# Recognizing a short helix on phosphoglycolate phosphatase

A protein surface made of aliphatic side chains, amides and exposed backbone poses a problem of balance. A binder must cover the nonpolar groups without stranding the polar ones, which lose their hydrogen bonds to water when buried. This study followed a 68-residue minibinder at such a site, a short helix and its neighboring segments on phosphoglycolate phosphatase from a Spirochaetota bacterium.

Target sequence: MGIDGVIFDLDGTLLDTIADLAYSVNNVLLRYGYRTHPVEAYKQFIGDGMAMLIQRAVGETCSDKEITKLVSELKDEYAKNWNRETKPYSGVHDLLKELSHKKIKISVFSNKSHEFTVEMVKYYFPDIAFSTILGLQDSIPRKPDPHGALLIAHTMQLEPSQIAMIGDSATDVEMAHACGMYSIGVSWGYRPVALLLQHHPHAIANTPGDIIRIITSVI

Starting binder sequence: MSEELRQKVKALAAQLAREAVEEGFTAKDLGDALPSFMRYARDTFGDDPETLLLFGTELIKNYFKFAN

Predicted complex (target, then binder):
């Protein structure tokens, strides 16, 4: 059974977002008297939603009320800053076009807030027809819970075994395995490849072009 | 094996060993993940036994070097 659909993570997979996220979080941290961080540190902080991003960046105990306030500030900051330095990784746009030409259904599932996920995907990939664009929202458990991925599989009218989950973090590999999807880790994103390998992905892509090769060789 | 390929194999093995140590892998964690690491090496460099042996020995060697 071949692969007829793909689900992409956004940050660290389709889009290199780390500079704009770091800039936005650092502005909020500085405003409230917290220590800022170099951009590279944010690669370890992101992937589990804005609340967790703030908790990790603050680096000390914060009340739920304080976290909620800082997340609201971050949303306002990021709304102004999300397209300053953010761009697709080299080869990603060509990959998406090739998948479309091959009639492979394309979706996005991210732990980034749903509103930003939809806005950013449409901004950077306006010429690509996505089956589903899903971000973090209250009605859907975050990754690695498989419910969002299974919802997407349903909307694509595909069995999980016909779908490749593609991302740069262990979260995406875990989710793929929990719902029976093919797992492809990418080596160009934010997370260490050794950590991805610890979770036994079916493949690692080193370039977006590798994804085409991997998908077409699945039997 | 060319010297260029040898250096690429050693470089990837050292990179992954350093990452494993930094992420807190125990020796057991590395052993449990070894099939995944070897598959990645095979997919990257091909299935020549000499190449894969070099990768595996460099990975293990560097892991214990960096863990100390």
């Amino acid at each position: 059974m071949g692969i007829d659909g793909v689900i992409f993570d956004l940050d660290g997979t389709l889009l290199d977002t780390i500079a704009d996220l770091a800039y936005s979080v650092n502005n909020v941290l500085l405003r409230y008297g917290y220590r800022t961080h170099p951009v590279e540190a944010y690669k370890q902080f992101i992937g589990d939603g804005m609340a967790m991003l703030i908790q990790r960046a603050v680096g000390e105990t914060c009340s739920d009320k304080e976290i909620t306030k800082l997340v609201s500030e971050l949303k306002d900051e990021y709304a102004k800053n999300w397209n300053r330095e953010t761009k697709p990784y080299s080869g990603v746009h060509d990959l998406l076009k090739e998948l479309s030409h091959k009639k492979i259904k394309i979706s996005v599932f991210s732990n980034k807030s749903h509103e930003f996920t939809v806005e950013m995907v449409k901004y950077y990939f306006p010429d690509i027809a996505f089956s589903t664009i899903l971000g973090l929202q209250d009605s859907i458990p975050r990754k690695p819970d498989p419910h969002g991925a299974l919802l997407i599989a349903h909307t694509m009218q595909l069995e999980p075994s016909q779908i490749a989950m593609i991302g740069d973090s262990a979260t995406d590999v875990e989710m793929a395995h929990a719902c029976g999807m093919y797992s492809i880790g990418v080596s160009w994103g934010y997370r260490p490849v050794a950590l991805l390998l610890q979770h036994h992905p079916h493949a690692i892509a080193n370039t977006p072009g590798d994804i085409i090769r991997i998908i077409t060789s699945v039997i | 094996m060319s010297e260029e390929l040898r250096q690429k194999v050693k470089a990837l093995a050292a990179q992954l060993a350093r990452e494993a140590v930094e992420e807190g892998f125990t020796a057991k964690d590395l052993g449990d993940a070894l099939p995944s690491f070897m598959r990645y090496a095979r997919d990257t460099f091909g299935d020549d036994p000499e190449t894969l042996l070099l990768f595996g020995t460099e990975l293990i060697k560097n892991y214990f070097k960096f863990a100390n």

All structures were computed, and every verdict on binding was a prediction from a modelled interface, not a measurement.

In the starting design, the binder's first helix laid L16, E19 and E23 along the target stretch from P192 to L197. F25, in the following loop, met target A194 and Q198. The second helix contributed S36, F37, R39 and Y40, reaching as far as target I204 and N206. Throughout, residues numbered above 68 belong to the target, and all mutations were in the binder.

## The second helix and the target's histidine loop

Relative to the starting design, S36H was predicted to bind worse. The serine had hydrogen-bonded to the backbone of target L197 and rested against L197 and H200. The histidine variant could not be placed reliably, so crowding by its ring was only a possible explanation.

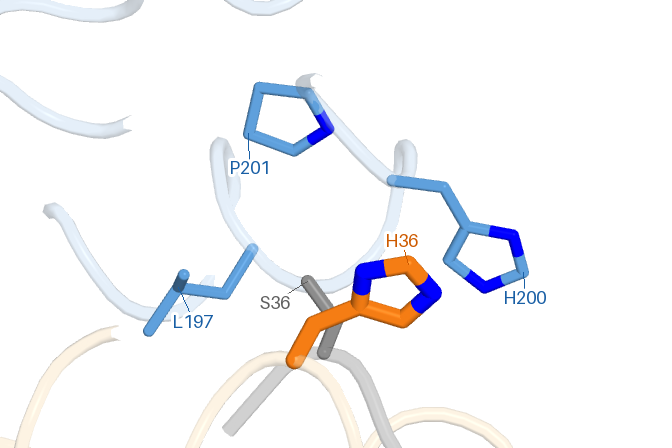
S36H beside target L197, H200 and P201, with the old side chain gray, the new one orange and target residues blue. Dashes in these pictures mark polar contacts in a single prediction; the text goes by what most predictions agree on, which may be fewer bonds.

Per the model, S36F probably lowered affinity for the target. Phenylalanine has no hydroxyl to offer the L197 backbone, and again no dependable complex emerged. Together, the two aromatic replacements suggested that this position suited a small polar group.

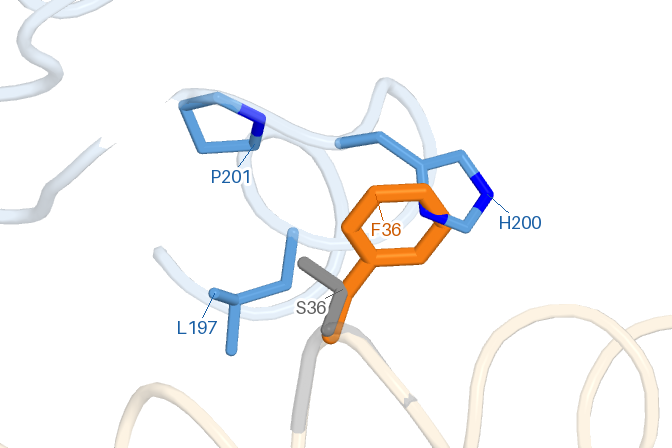
S36F laid onto the earlier design's pose, near target L197, H200 and P201.

When F25Y/S36M/R39L was applied, predicted binding went down. S36 and R39 had bonded to the target backbone at L197 and H202, respectively, which methionine and leucine side chains cannot do. The variant's placement was uncertain, and no single mutation could be blamed.

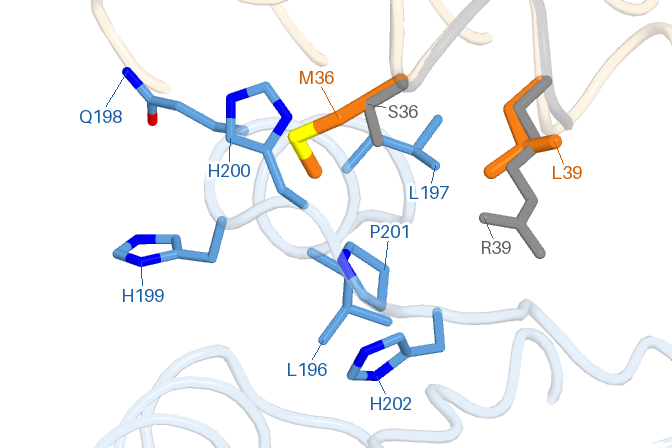
S36M and R39L overlaid on the earlier pose, along target L196 to H202.

## The face and rim of the target helix

The computed effect of E19W/D29E/F37R was to weaken binding. It removed the glutamate that bonded to the backbone of target V193 and A194, and put a charge where F37 had covered A194 and L197. Either change could have been costly, but the model gave no trustworthy geometry.

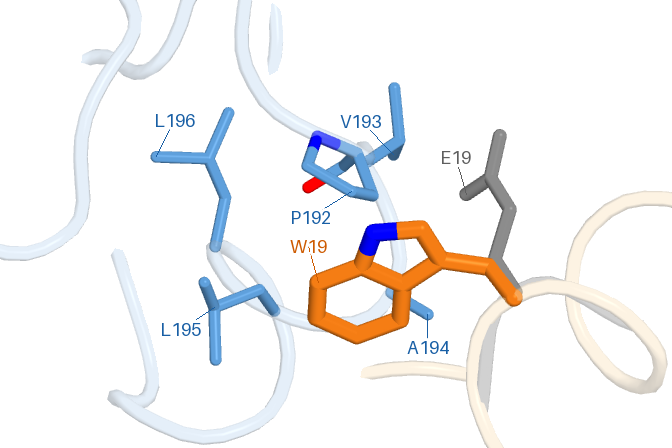
E19W superimposed on the earlier pose, beside target P192 to L196.

Compared with the starting design, still the best so far, D29E alone was predicted to bind better. Glutamate carries the same charge one methylene farther out, yet both residues merely grazed target Q198, so the contacts did not explain the gain. D29E was carried forward.

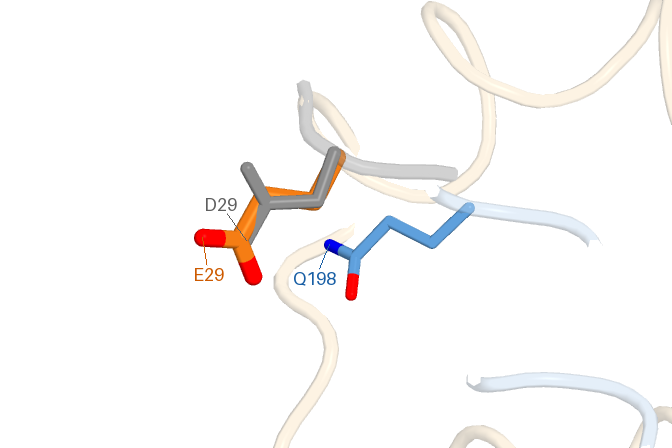
D29E beside target Q198.

According to the model, adding F25M/F37Y/T44N greatly boosted affinity. N44 formed a hydrogen bond to target N206, which threonine had scarcely reached. Y37 kept the ring contact with A194 and L197, while M25 retained Q198 but lost A194. Binder S36 also went from nonpolar contact with target H200 to hydrogen bonding. The credit could not be divided, and all three mutations were kept.

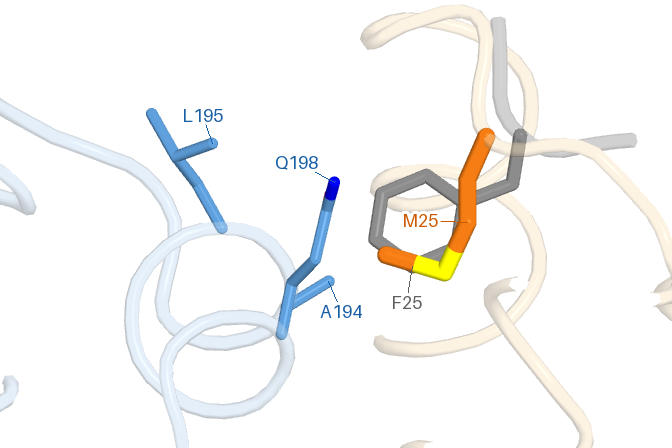
F25M with target A194, L195 and Q198.

With M25I applied to that design, predicted binding went up. Isoleucine regained target A194 while still touching Q198. Elsewhere, binder A33 settled against Q198, the backbone of E29 bonded to it, and Y37 gained a hydrogen bond to the A194 backbone, although S36 lost its bond to H200. The compact, β-branched side chain may have seated the neighboring residues more closely. This variant became the best design so far.

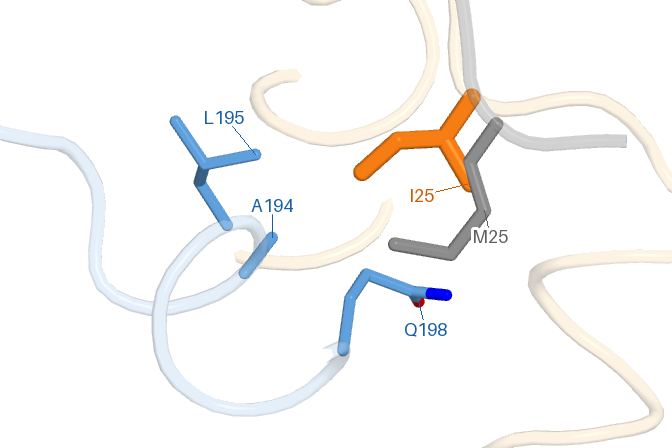
M25I with target A194, L195 and Q198.

## The first turn of the target helix and the adjoining patch

What E19W/I25L/E29N did to modelled binding was weaken it sharply. W19 lay against target P192 and V193 without glutamate's backbone hydrogen bonds, L25 lost A194, and N29 only brushed Q198. Binder L16 also parted from L197, and Y37 no longer packed against Q198. A restored bond from S36 to target H200 apparently could not offset this general loosening.

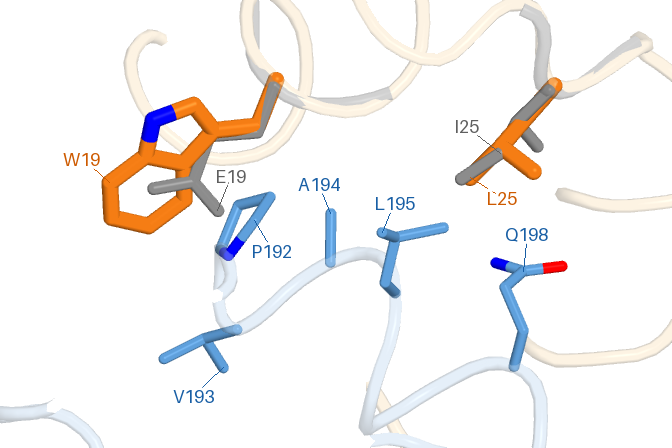
E19W and I25L beside target P192 to L195 and Q198.

Relative to the best design so far, E19R was predicted to bind far worse. E19 had bonded to the backbone of V193 and A194 at the start of the target helix, where free NH groups typically favor a negative acceptor. Arginine, a positive donor, probably mismatched that site, and the model found no convincing arrangement for the variant.

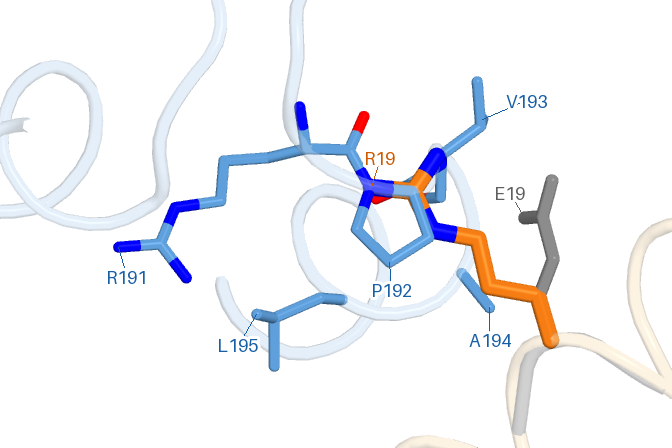
E19R laid onto the earlier pose, near target R191 to L195.

Per the model, Y37I probably lowered affinity by a wide margin. Tyrosine had covered target A194, L197 and Q198 while hydrogen-bonding to Q198 and the A194 backbone. The variant's position was left unresolved, but isoleucine's lack of reach and of a hydroxyl suggested that hydrophobicity alone was insufficient.

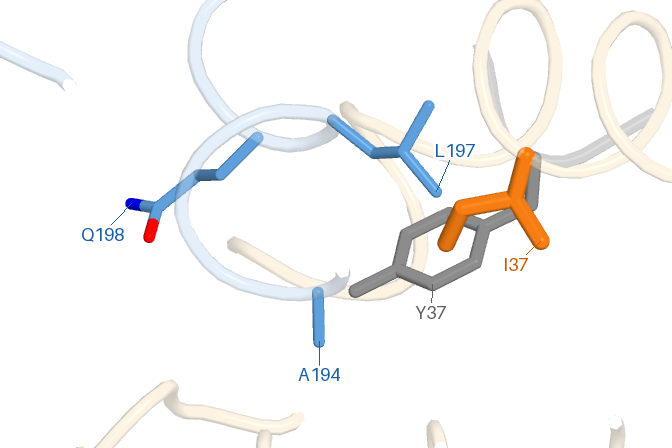
Y37I against target A194, L197 and Q198.

When L16M/A33V/Y37R was introduced, predicted binding fell steeply. The mutations altered the leucine over target V193, A194 and L197, enlarged the alanine beside Q198, and exchanged the tyrosine ring for a flexible cation. Without a reliable complex, their separate costs remained unknown.

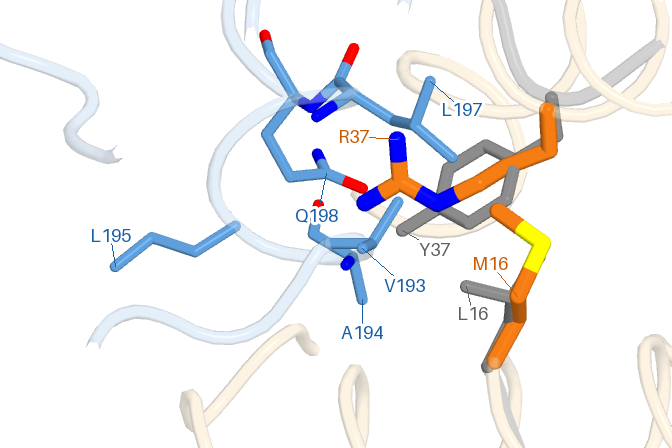
Y37R and L16M overlaid on the earlier pose, near target V193, A194, L197 and Q198.

The expected effect of E19I was to weaken binding severely. Isoleucine might have covered target P192, but its side chain could not accept hydrogen bonds from V193 and A194. Although the variant had no well-defined placement, the result implied that the trouble at this position went beyond arginine's positive charge.

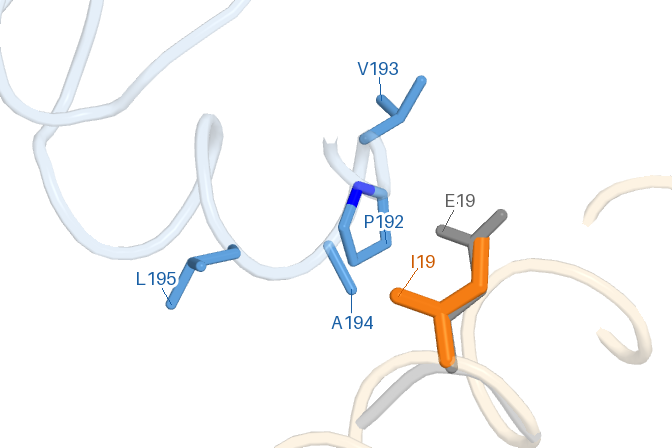
E19I superimposed on the earlier pose, beside target P192 to L195.

Against the best design so far, Y37H was predicted to bind far worse. The smaller ring touched only target L197, giving up both packing and hydrogen bonds at A194 and Q198, while binder S36 regained its bond to H200. Histidine is aromatic and polar, but it was presumably too short to span the same patch.

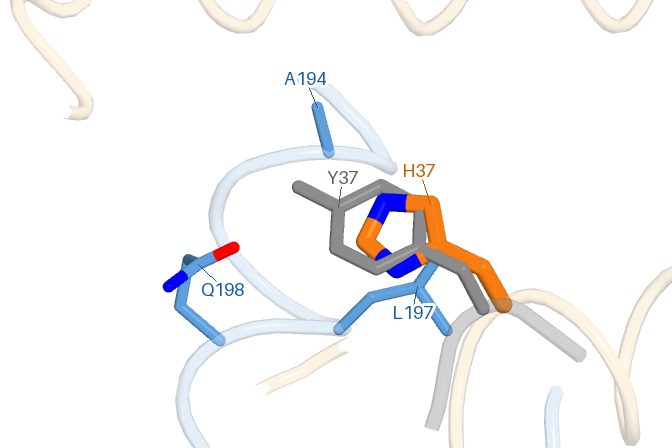
Y37H against target A194, L197 and Q198.

## Around target P192 and Q198

In the model, E23D probably reduced affinity. Glutamate had rested on target P192, whereas aspartate only skimmed P192 and L195. Because the charge was unchanged, the loss most plausibly reflected shorter reach.

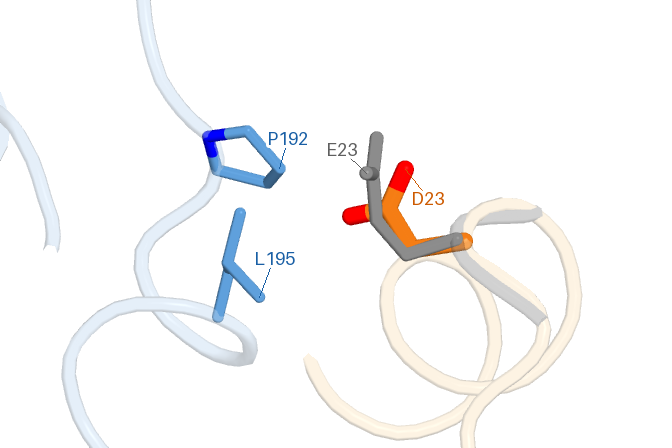
E23D near target P192 and L195.

With L30Y in the binder, computed binding dropped sharply. Neither side chain made more than glancing contact with target Q198, but binder I25 lost its contact with A194. The larger ring may have acted indirectly, by displacing the binder's loop.

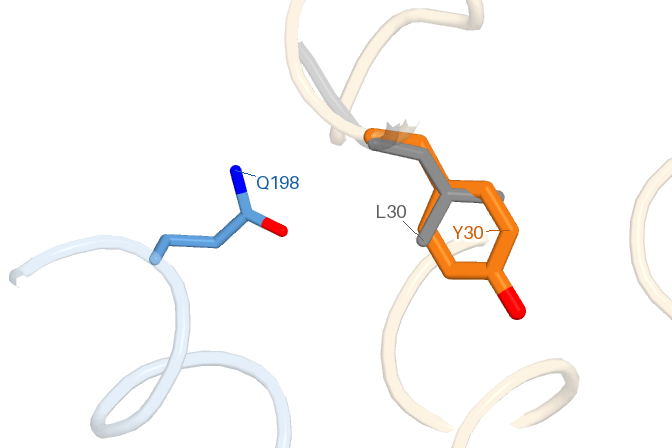
L30Y near target Q198.

E29L left predicted binding about as it was. The backbone hydrogen bond to target Q198 disappeared, and leucine made only marginal contact there. Neither that bond nor the negative charge therefore seemed essential, but with no gain from the change, E29 stayed.

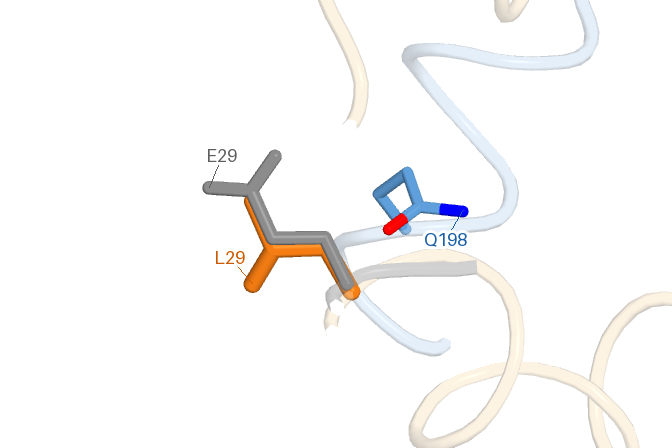
E29L beside target Q198.

Relative to the best design so far, E19L/E29D/Y37D was expected to bind far worse. It removed the carboxylate facing target V193 and A194, reversed the earlier D29E, and replaced the ring over L197 with a short acid. The model could not settle on a bound arrangement, and any of these changes might have contributed.

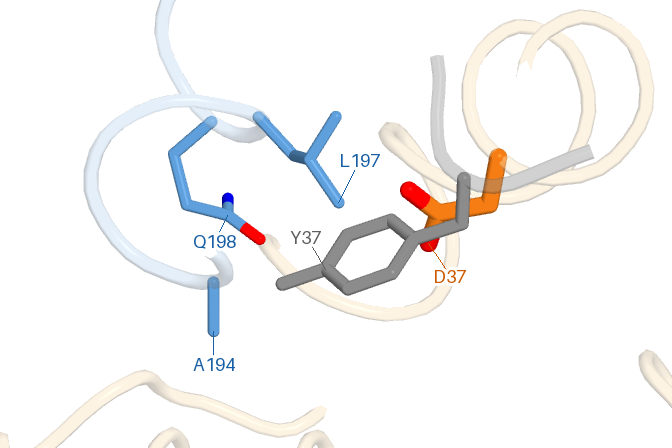
Y37D laid onto the earlier pose, near target A194, L197 and Q198.

Per the model, E19W alone greatly lowered affinity. Tryptophan lay against target P192, V193 and A194, but the hydrogen bonds to their backbone were gone. With no other mutation involved, this suggested that broader nonpolar contact could not repay the loss of a partner for the backbone NH groups.

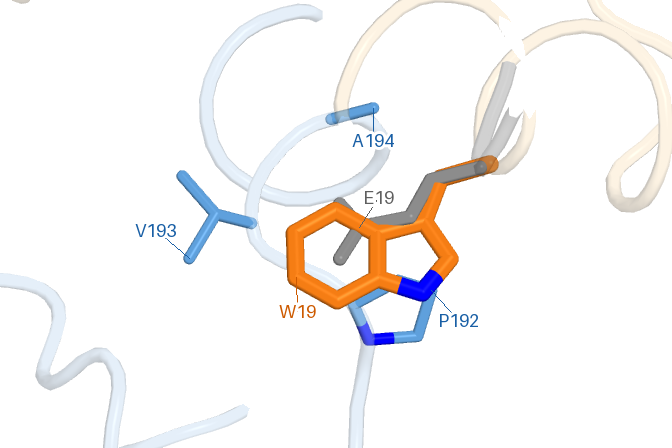
E19W against target P192, V193 and A194.

## What the site asked of a binder

The best design overall carried F25I/D29E/F37Y/T44N. It had a confidently modelled interface and was predicted to bind far better than the starting design.

Final binder sequence: MSEELRQKVKALAAQLAREAVEEGITAKELGDALPSYMRYARDNFGDDPETLLLFGTELIKNYFKFAN

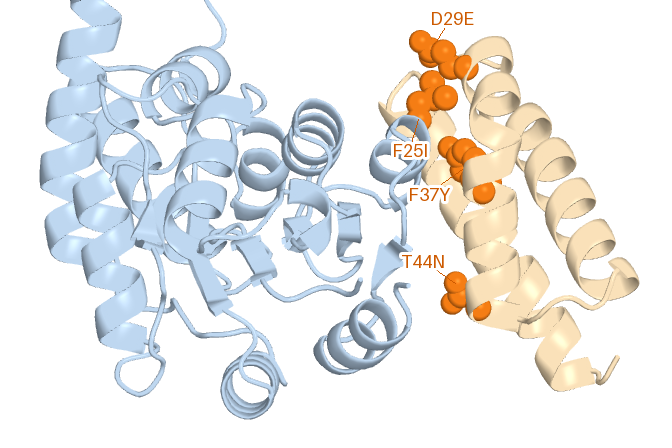
The final complex, with the target pale blue, the binder pale orange and side chains that differ from the start shown as orange spheres.

The predictions favored a binder that covered the target helix while satisfying its polar groups. The clearest preferences were glutamate at binder position 19, bonding to the backbone of target V193 and A194, and tyrosine at 37, combining packing and hydrogen bonding across A194, L197 and Q198. Isoleucine was preferred to methionine at 25, glutamate to aspartate at 23, and serine to aromatic residues at 36. Binder L16, A33 and Y40 supplied further packing, while R39 bonded to the target backbone, now at P201, and Y40 and N44 to N206, although none of these positions was varied alone.

At the rim, position 29 accepted glutamate or leucine, with aspartate less favored. The predictions argued against nonpolar or positive side chains at 19, shorter ones at 23 and 37, rings at 36, and tyrosine in place of leucine at 30.